A protein site made of β-strands and loops poses a mixed chemical problem: backbone groups need hydrogen-bond partners, greasy side chains need cover, and charges need water or an opposite charge. Here a nanobody faces such a site on a phytase-like domain-containing protein from Enterobacterales. Every complex described is a computer model, and every binding outcome is a prediction drawn from those models.

Target: MQSTLDIDGKSKKQARFTRLVSFDPATGKTAMYGYPIDGEAYSKNSDAKIGDIVAIDNQHLLLIEQGTNKNDAMRNLVYKVDLRPATELSAFDKPGDYPEFDDKKTLAQRGIKLAAKSLVVDLRQLGWQQEKAEGLALIDNRMLAVTNDNDFGVKAVMQNPVEGKKRKDYRVTDQGTLTVDDKPVATTIGLKPLKKPEVDSELWIVTLAEPLK

Starting nanobody: QVQLQESGGGLVQAGGSLKLSCTASGLTSDINAMGWFRQIARKKREFVASIILSLGYTNYLDSVKGRFIISRDDAKNTLYLQMNSLKPEDTAVYYCAAAEVAIIRRDRMLADYWGQGTQVTVSS

Structure prediction before any mutation:
């Protein structure tokens, strides 16, 4: 979910956070966690959009929060999100019971905690000039790719792939390295453009000051 | 500190070839792209070619595509520009450049560091 909900078309109250939904394909189960929007930065919480999300590990992810702030300036921020403190929200599925509309005091009284976040990079400070950042990928523990064009085709390419294995056979460790059959491998992930970019399409490669994990 | 030093410039006849080199020192892991710009007398520097260091992806100015080849030595911090089928309009000071942010976009590089330049003169 990228923006606030209007539950039945009659509510005028804006949601104060949005839900991140995970899906476990092995069990078929979903889980929901509250993501705290930078509400003081925007005129309305619905002005904030989630541009893309990528997992670092089972408990941490990167996401892009973006939108026009109160002063009509664009924000494009990459956050590291920690899900560990967050309350699992699937049980809150009935109208009138959505914690998205609770203030901080009520959330605390209900024992509901949101995900933690920390700023990884401000794309505007780096010179990003496009309105939207639409694609996000991890290259490694300190390196990101960001694009303004979901159709700007980059392909993950295995470098030093294990003979006889496909991309689906690899797992990513908590340290950002790859395993096959639970054993470390020398394989790394590179990016290869699929086709010539459109005139205004950009892909940025950014090195972080701090490692992600 | 990132330092870039070009070499290999000189005088060449039209249709000839030159290979420019750029020796880099002080490169940090924050440098993600290198490339070449040129400055024709009394004009703005213009992008010529770039290479994304992590990917090997190359970009070229349309007018040099097919004639110029950017490459680098993986083991050394040395960037090359092989210039073939040179024309008098290629006469310029050629600059090596490095960038912290790599951009895959046609004919663009957001250069942060520059060399001192090397003169290439193509006679008719």
């Amino acid at each position: 979910m990228q923006s606030t909900l209007d539950i039945d078309g009659k509510s005028k109250k804006q949601a104060r956070f949005t839900r991140l939904v995970s899906f476990d394909p092995a069990t078929g189960k979903t889980a929901m966690y509250g993501y705290p929007i930078d509400g003081e930065a925007y005129s309305k919480n619905s002005d904030a959009k989630i541009g893309d999300i990528v997992a670092i590990d089972n408990q941490h992810l990167l996401l892009i929060e973006q939108g026009t702030n109160k002063n009509d300036a664009m924000r494009n921020l990459v956050y590291k999100v920690d899900l560990r403190p967050a309350t699992e929200l699937s049980a809150f599925d009935k109208p009138g019971d959505y914690p998205e509309f609770d203030d901080k005091k009520t959330l605390a009284q209900r024992g509901i905690k949101l995900a933690a976040k920390s700023l990884v990079v401000d794309l505007r400070q780096l010179g990003w000039q496009q309105e939207k950042a639409e694609g996000l990928a991890l290259i490694d523990n300190r390196m990101l790719a960001v694009t303004n064009d979901n159709d700007f085709g980059v392909k993950a390419v295995m470098q030093n792939p294990v003979e006889g294995k496909k991309r689906k056979d690899y797992r990513v460790t908590d340290q950002g390295t790859l395993t096959v059959d639970d054993k470390p491998v020398a394989t790394t992930i590179g990016l290869k453009p699929l086709k010539k970019p459109e005139v205004d399409s950009e892909l940025w490669i950014v090195t972080l000051a701090e490692p992600l994990k | 500190q990132v330092q870039l030093q070009e070499s290999g410039g000189g005088l060449v006849q039209a249709g000839g070839s030159l290979k420019l080199s750029c020796t880099a020192s002080g490169l940090t892991s924050d440098i993600n792209a290198m490339g070449w710009f040129r400055q024709i007398a009394r004009k703005k520097r213009e992008f010529v070619a770039s290479i994304i260091l992590s990917l090997g992806y190359t970009n070229y100015l349309d007018s040099v595509k097919g004639r110029f080849i950017i490459s680098r030595d993986d083991a050394k911090n040395t960037l090359y520009l092989q210039m073939n089928s040179l024309k008098p309009e290629d006469t310029a000071v050629y600059y090596c450049a490095a960038a912290e942010v790599a951009i895959i976009r046609r004919d663009r590089m957001l250069a942060d560091y520059w060399g001192q330049g090397t003169q290439v003169t193509v006679s008719s």

Numbering runs sequentially along each chain, not by an antibody scheme. Substitutions are always in the nanobody, and every residue numbered above 124 is the target's. Each design is built on, and compared with, the best design so far.

What does Y57->D/A102->G/I103->R/I104->L do to the starting design? Y57 in CDR2 rests on target P193. In CDR3, A102 and I104 pair backbone to backbone with target I205 and L203, while I103 lies against E202 and W204.

Result: The design is less likely to bind, by the model, and has no reliable pose. A flexible glycine and new charges may unsettle the strand pairing, but no single substitution can be blamed.

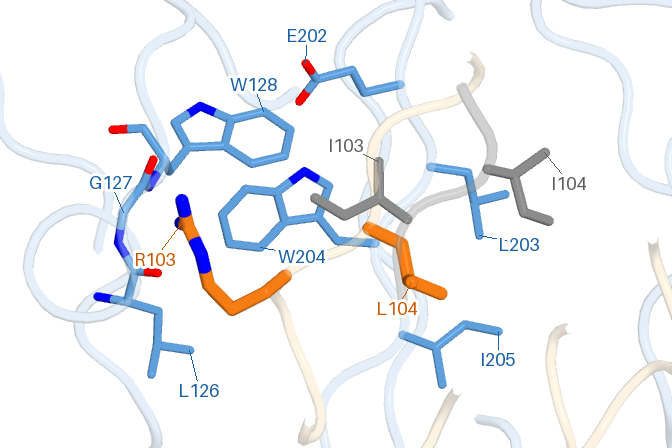
I103->R and I104->L overlaid on the earlier pose near target E202 to I205, with old side chains gray, new ones orange and target residues blue. Here and below, any dashes link polar atoms that lie close in one sampled model; the description keeps to bonds found in a majority of the models.

How does R105->N/D107->P fare in CDR3? R105 forms a salt bridge with target E202, and D107 has no lasting contact.

Result: The modelled interaction gets much stronger, and both substitutions are kept. N105 hydrogen-bonds to the backbone of target S201 and L203 while still lying against E202. A short amide probably suits this backbone better than a long cation. P107 makes no steady contact but may stiffen the loop, so the credit is shared.

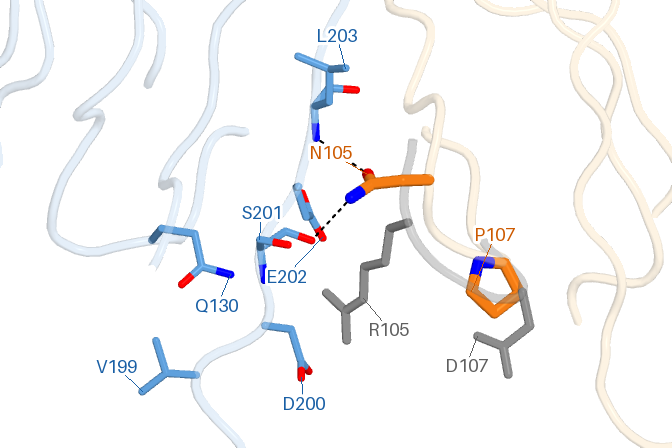
R105->N and D107->P near target S201, E202 and L203.

What follows from D30->N/N32->T in CDR1? D30 leans on target T207, and N32 hydrogen-bonds to it.

Result: This design is predicted to bind more tightly and becomes the best design so far. N30 sits on target A209. T32 hydrogen-bonds to T207, including its backbone, and touches I205, plausibly because threonine offers both a hydroxyl and a methyl. Nanobody S29, I52 and L55 also gain contacts with target R142, I205 and M143, respectively.

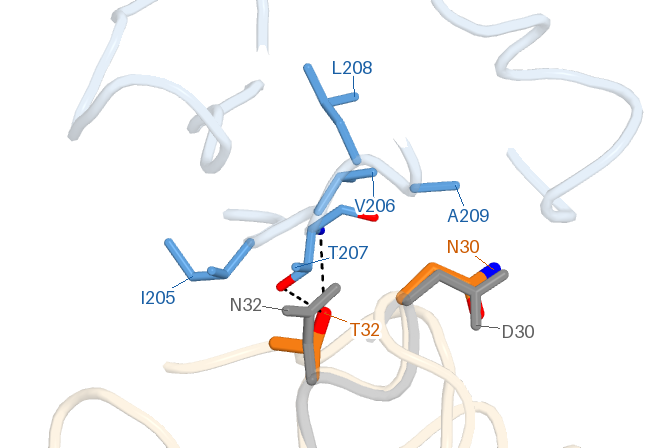
D30->N and N32->T beside target I205, T207 and A209, with the old binder overlaid on the new pose.

What about S29->R/N30->D, also in CDR1? S29 hydrogen-bonds to target R142, and N30 rests on A209.

Result: The design is expected to be a much weaker binder. It docks differently, with R29 only grazing target A209 and D30 close to the like charge of E210. In this background, the two new charges apparently cannot be accommodated in the earlier pose.

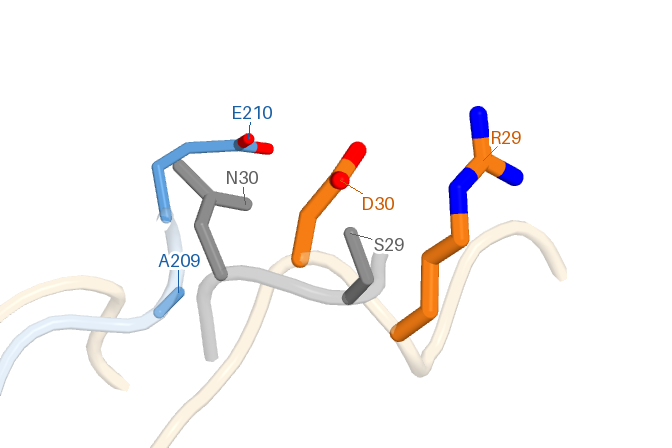
S29->R and N30->D near target A209 and E210, with the old binder overlaid on the new pose.

How does N30->D/Y57->F/E100->N/N105->R compare? N30 touches target A209 and Y57 touches P193. E100 in CDR3 brushes L126 and I205 to T207, and N105 bonds to the S201 and L203 backbone.

Result: The modelled interaction gets far weaker. D30 and N100 sit much as their predecessors do, but F57 and R105 hold no steady contact. Arginine gives up the backbone hydrogen bonds without recovering its salt bridge, a likely part of the loss.

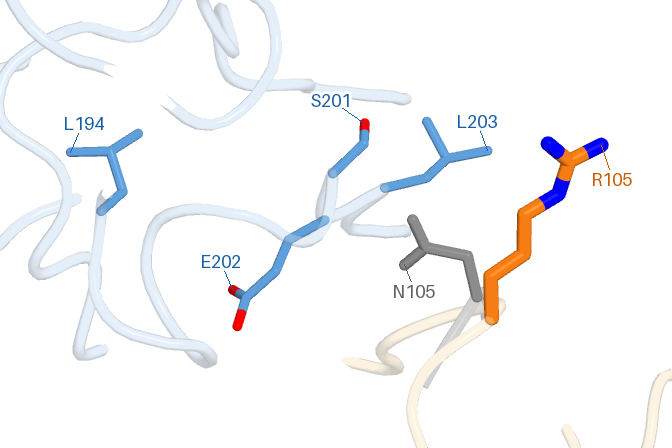
N105->R near target S201, E202 and L203.

What happens with N30->Y/L55->V/V101->F/L110->R? N30 meets target A209, and L55 in CDR2 meets M143. In CDR3, V101 and L110 both lie against W204, with V101 also reaching L126.

Result: By the model, binding is far less likely, and no dependable pose emerges. Extra bulk and charge around target W204 could disrupt the hydrophobic fit, as could the shorter reach toward M143. The design stays as it was.

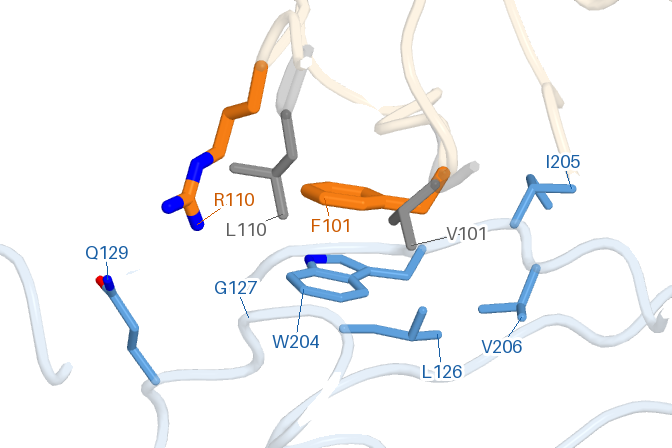
V101->F and L110->R near target L126 and W204.

Where does N30->Y/S54->D/V101->Q/I104->L lead? N30 rests on target A209, S54 in CDR2 skims M143, and V101 covers L126 and W204. I104 pairs with the L203 backbone and touches L203 and I205.

Result: Predicted binding is about unchanged, and the substitutions are not kept. Y30 retains target A209, D54 settles against M143, and Q101 keeps W204 but not L126. L104 makes the same contacts as isoleucine. These positions seem to have some latitude, though gains and losses could cancel.

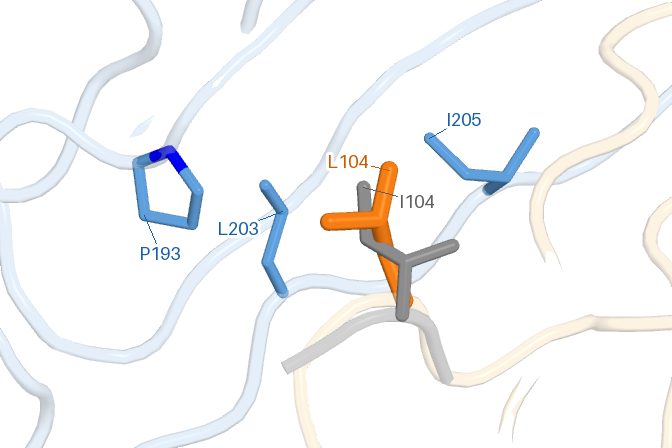
I104->L beside target L203 and I205.

What is the effect of Y57->E/V101->W? Y57 lies on target P193, and V101 on L126 and W204.

Result: The design is predicted to bind far more weakly, and the model cannot place it with confidence. Both designs with an aromatic at 101 lose their pose while the glutamine design does not, suggesting limited room. Removing the ring at 57 may also matter.

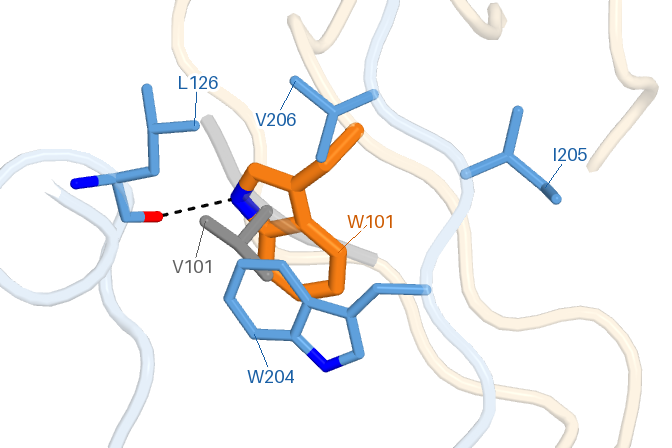
V101->W near target L126 and W204.

How does T32->N/L110->S turn out? T32 touches target I205 and hydrogen-bonds to T207, while L110 covers W204.

Result: A much weaker binder is expected. N32 keeps a hydrogen bond to target T207 but loses the backbone bond and I205, and S110 merely brushes L126. Nanobody S29, N30 and I52 lose contacts too. Both substitutions remove nonpolar surface, which probably loosens the fit.

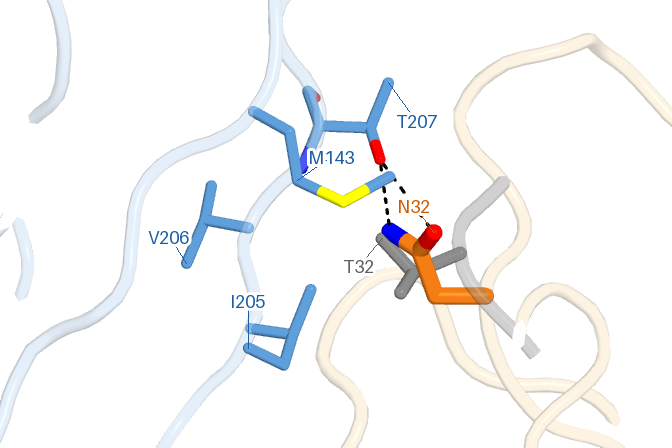
T32->N beside target I205 and T207.

What does L55->V/R106->W do? L55 contacts target M143. R106 in CDR3 lies on V199 and hydrogen-bonds to the backbone of V199 and S201.

Result: This design is much less likely to bind, by the model, and its pose is uncertain. Tryptophan lacks arginine's spread of hydrogen-bond donors, and valine may fall short of M143. Either could explain the loss.

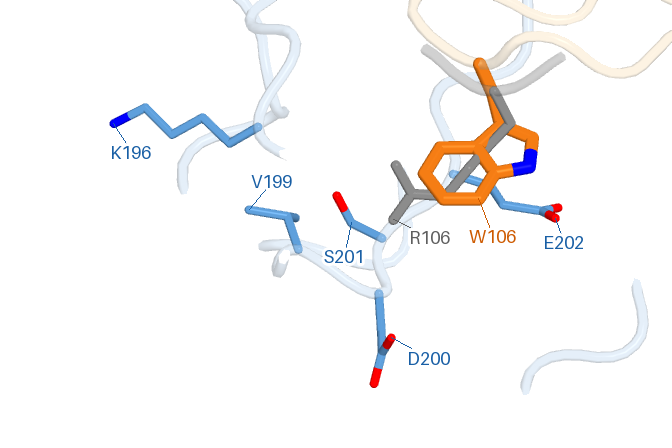
R106->W near target V199 and S201, overlaid on the earlier pose.

What comes of L55->G/T58->N/I104->T/R108->V? L55 touches target M143, T58 in CDR2 has no regular partner, I104 pairs with L203, and R108 in CDR3 forms a salt bridge with E202.

Result: The modelled interaction weakens sharply and the pose changes. T104 now pairs with target I205 and hydrogen-bonds to T207, while the other three have no steady contact. Losing hydrophobic side chains and the salt bridge together may let the strand slip out of register.

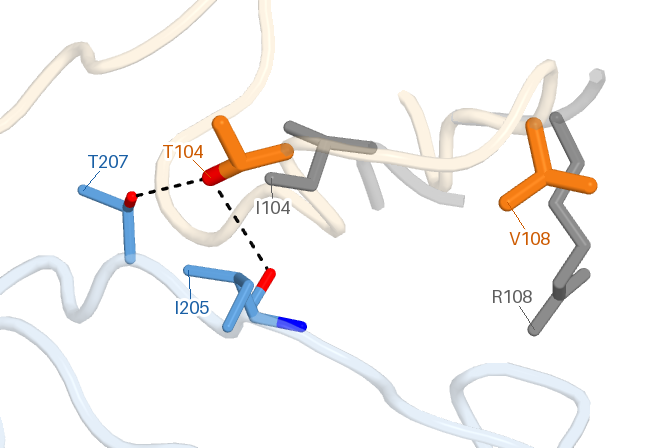
I104->T and R108->V with target I205 and T207, the old binder overlaid on the new pose.

How does N30->Y/R108->Y compare? N30 sits on target A209, and R108 pairs with the charge of E202.

Result: The design is predicted to bind more weakly. Y30 still meets target A209, but Y108 finds no lasting partner. Since Y30 also appears in the design with unchanged predicted binding, the missing salt bridge is the likelier cause.

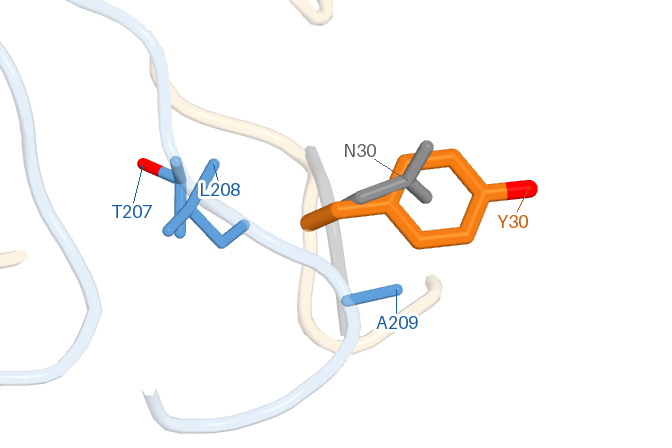
N30->Y beside target T207, L208 and A209.

What happens with T58->Y/A102->P/N105->H/R106->Y? T58 has no steady contact, A102 pairs with the target I205 backbone, and N105 and R106 bond to backbone between V199 and L203.

Result: Expected binding is far weaker, with no trustworthy pose. Proline has no backbone NH to offer a neighboring strand, and rings at 105 and 106 may not reproduce the earlier hydrogen bonds. These explanations cannot be separated.

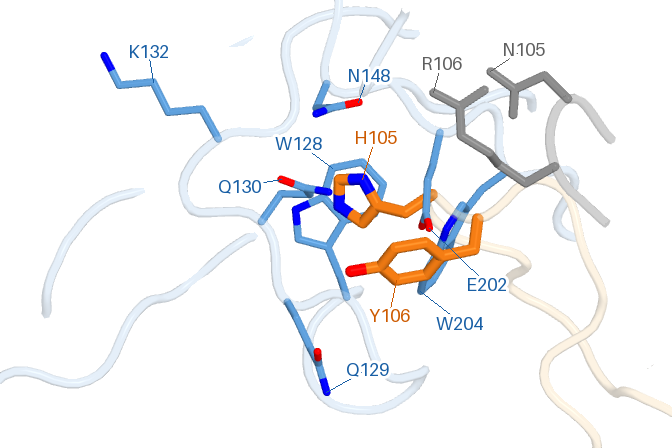
N105->H and R106->Y near target Q130, E202 and W204, overlaid on the earlier pose.

What follows from S29->R/Y57->Q? S29 hydrogen-bonds to target R142, and Y57 rests on P193.

Result: The model makes binding much less likely. The nanobody shifts to another pose, where R29 scarcely reaches target E210 and Q57 has no stable contact. Giving up the R142 and P193 contacts together may be what lets it move.

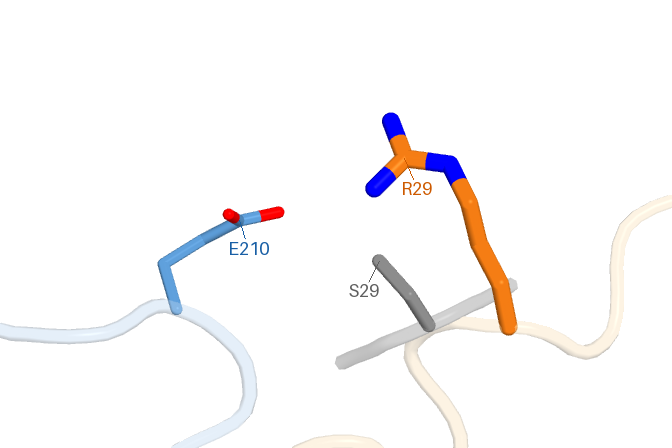
S29->R near target E210, with the old binder overlaid on the new pose.

How does A102->Y/I103->E fare? A102 pairs with the target I205 backbone, and I103 lies against E202 and W204.

Result: The modelled interaction gets much weaker, and no convincing pose is found. Tyrosine may crowd the paired strands, while glutamate would put a negative charge beside target E202 and strip hydrophobic cover from W204.

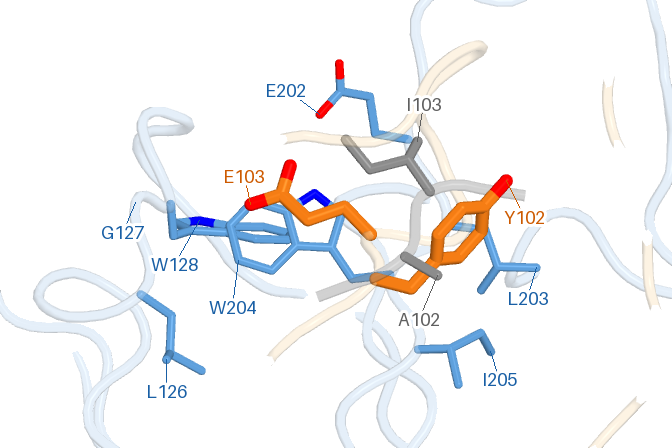
A102->Y and I103->E near target E202, W204 and I205, overlaid on the earlier pose.

What is the effect of S29->R/N30->D/E100->R/I104->V? S29 bonds to target R142, N30 touches A209, and E100 brushes L126 and I205 to T207. I104 pairs with L203 and touches I205.

Result: The design is expected to be a stronger binder, and all four substitutions are kept. R29 lies against target R142 despite their like charges, bonds to it through its own backbone, and hydrogen-bonds to the A209 backbone. D30 stays on A209, R100 settles on L126, and V104 keeps its L203 pairing but leaves I205. S29->R/N30->D alone is strongly unfavorable in the model, so E100->R, I104->V or both change its effect. The contacts do not show how.

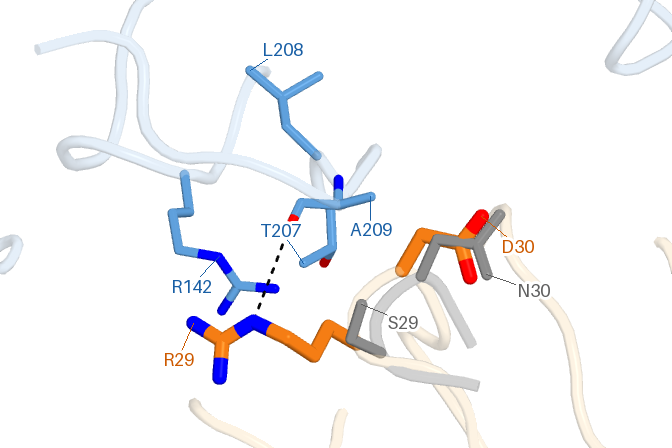
S29->R and N30->D beside target R142 and A209.

That design is the best overall, predicted to bind far more tightly than the start and modelled with a confident interface. It carries S29->R/N32->T/E100->R/I104->V/R105->N/D107->P, with position 30 back at aspartate.

Final nanobody: QVQLQESGGGLVQAGGSLKLSCTASGLTRDITAMGWFRQIARKKREFVASIILSLGYTNYLDSVKGRFIISRDDAKNTLYLQMNSLKPEDTAVYYCAAARVAIVNRPRMLADYWGQGTQVTVSS

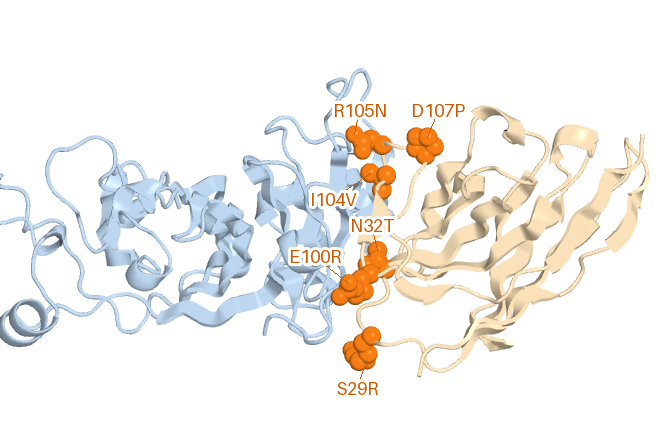
The whole final complex, with the target pale blue, the binder pale orange and side chains that differ from the start as orange spheres.

The predictions favor a CDR3 that pairs with the target strand, using a small residue at nanobody 102 opposite I205 and an aliphatic one at 104 opposite L203. Aliphatic side chains at 101, 103 and 110 cover target W204, and leucine at 55 meets M143 and L191. Around this core, the models favor threonine at 32 for T207, asparagine at 105 and arginine at 106 for the backbone from E198 to L203, and arginine at 108 for E202. Position 30 accepts varied side chains, whereas arginine at 29 appears in a favored design only alongside R100 and V104.

The predictions argue against aromatics at 101, 102 or 106, proline or glycine at 102, charge at 103, shrinking L55, and replacing Y57, R108 or L110. Each of these lessons comes from combined substitutions, so it is an inference about the individual position.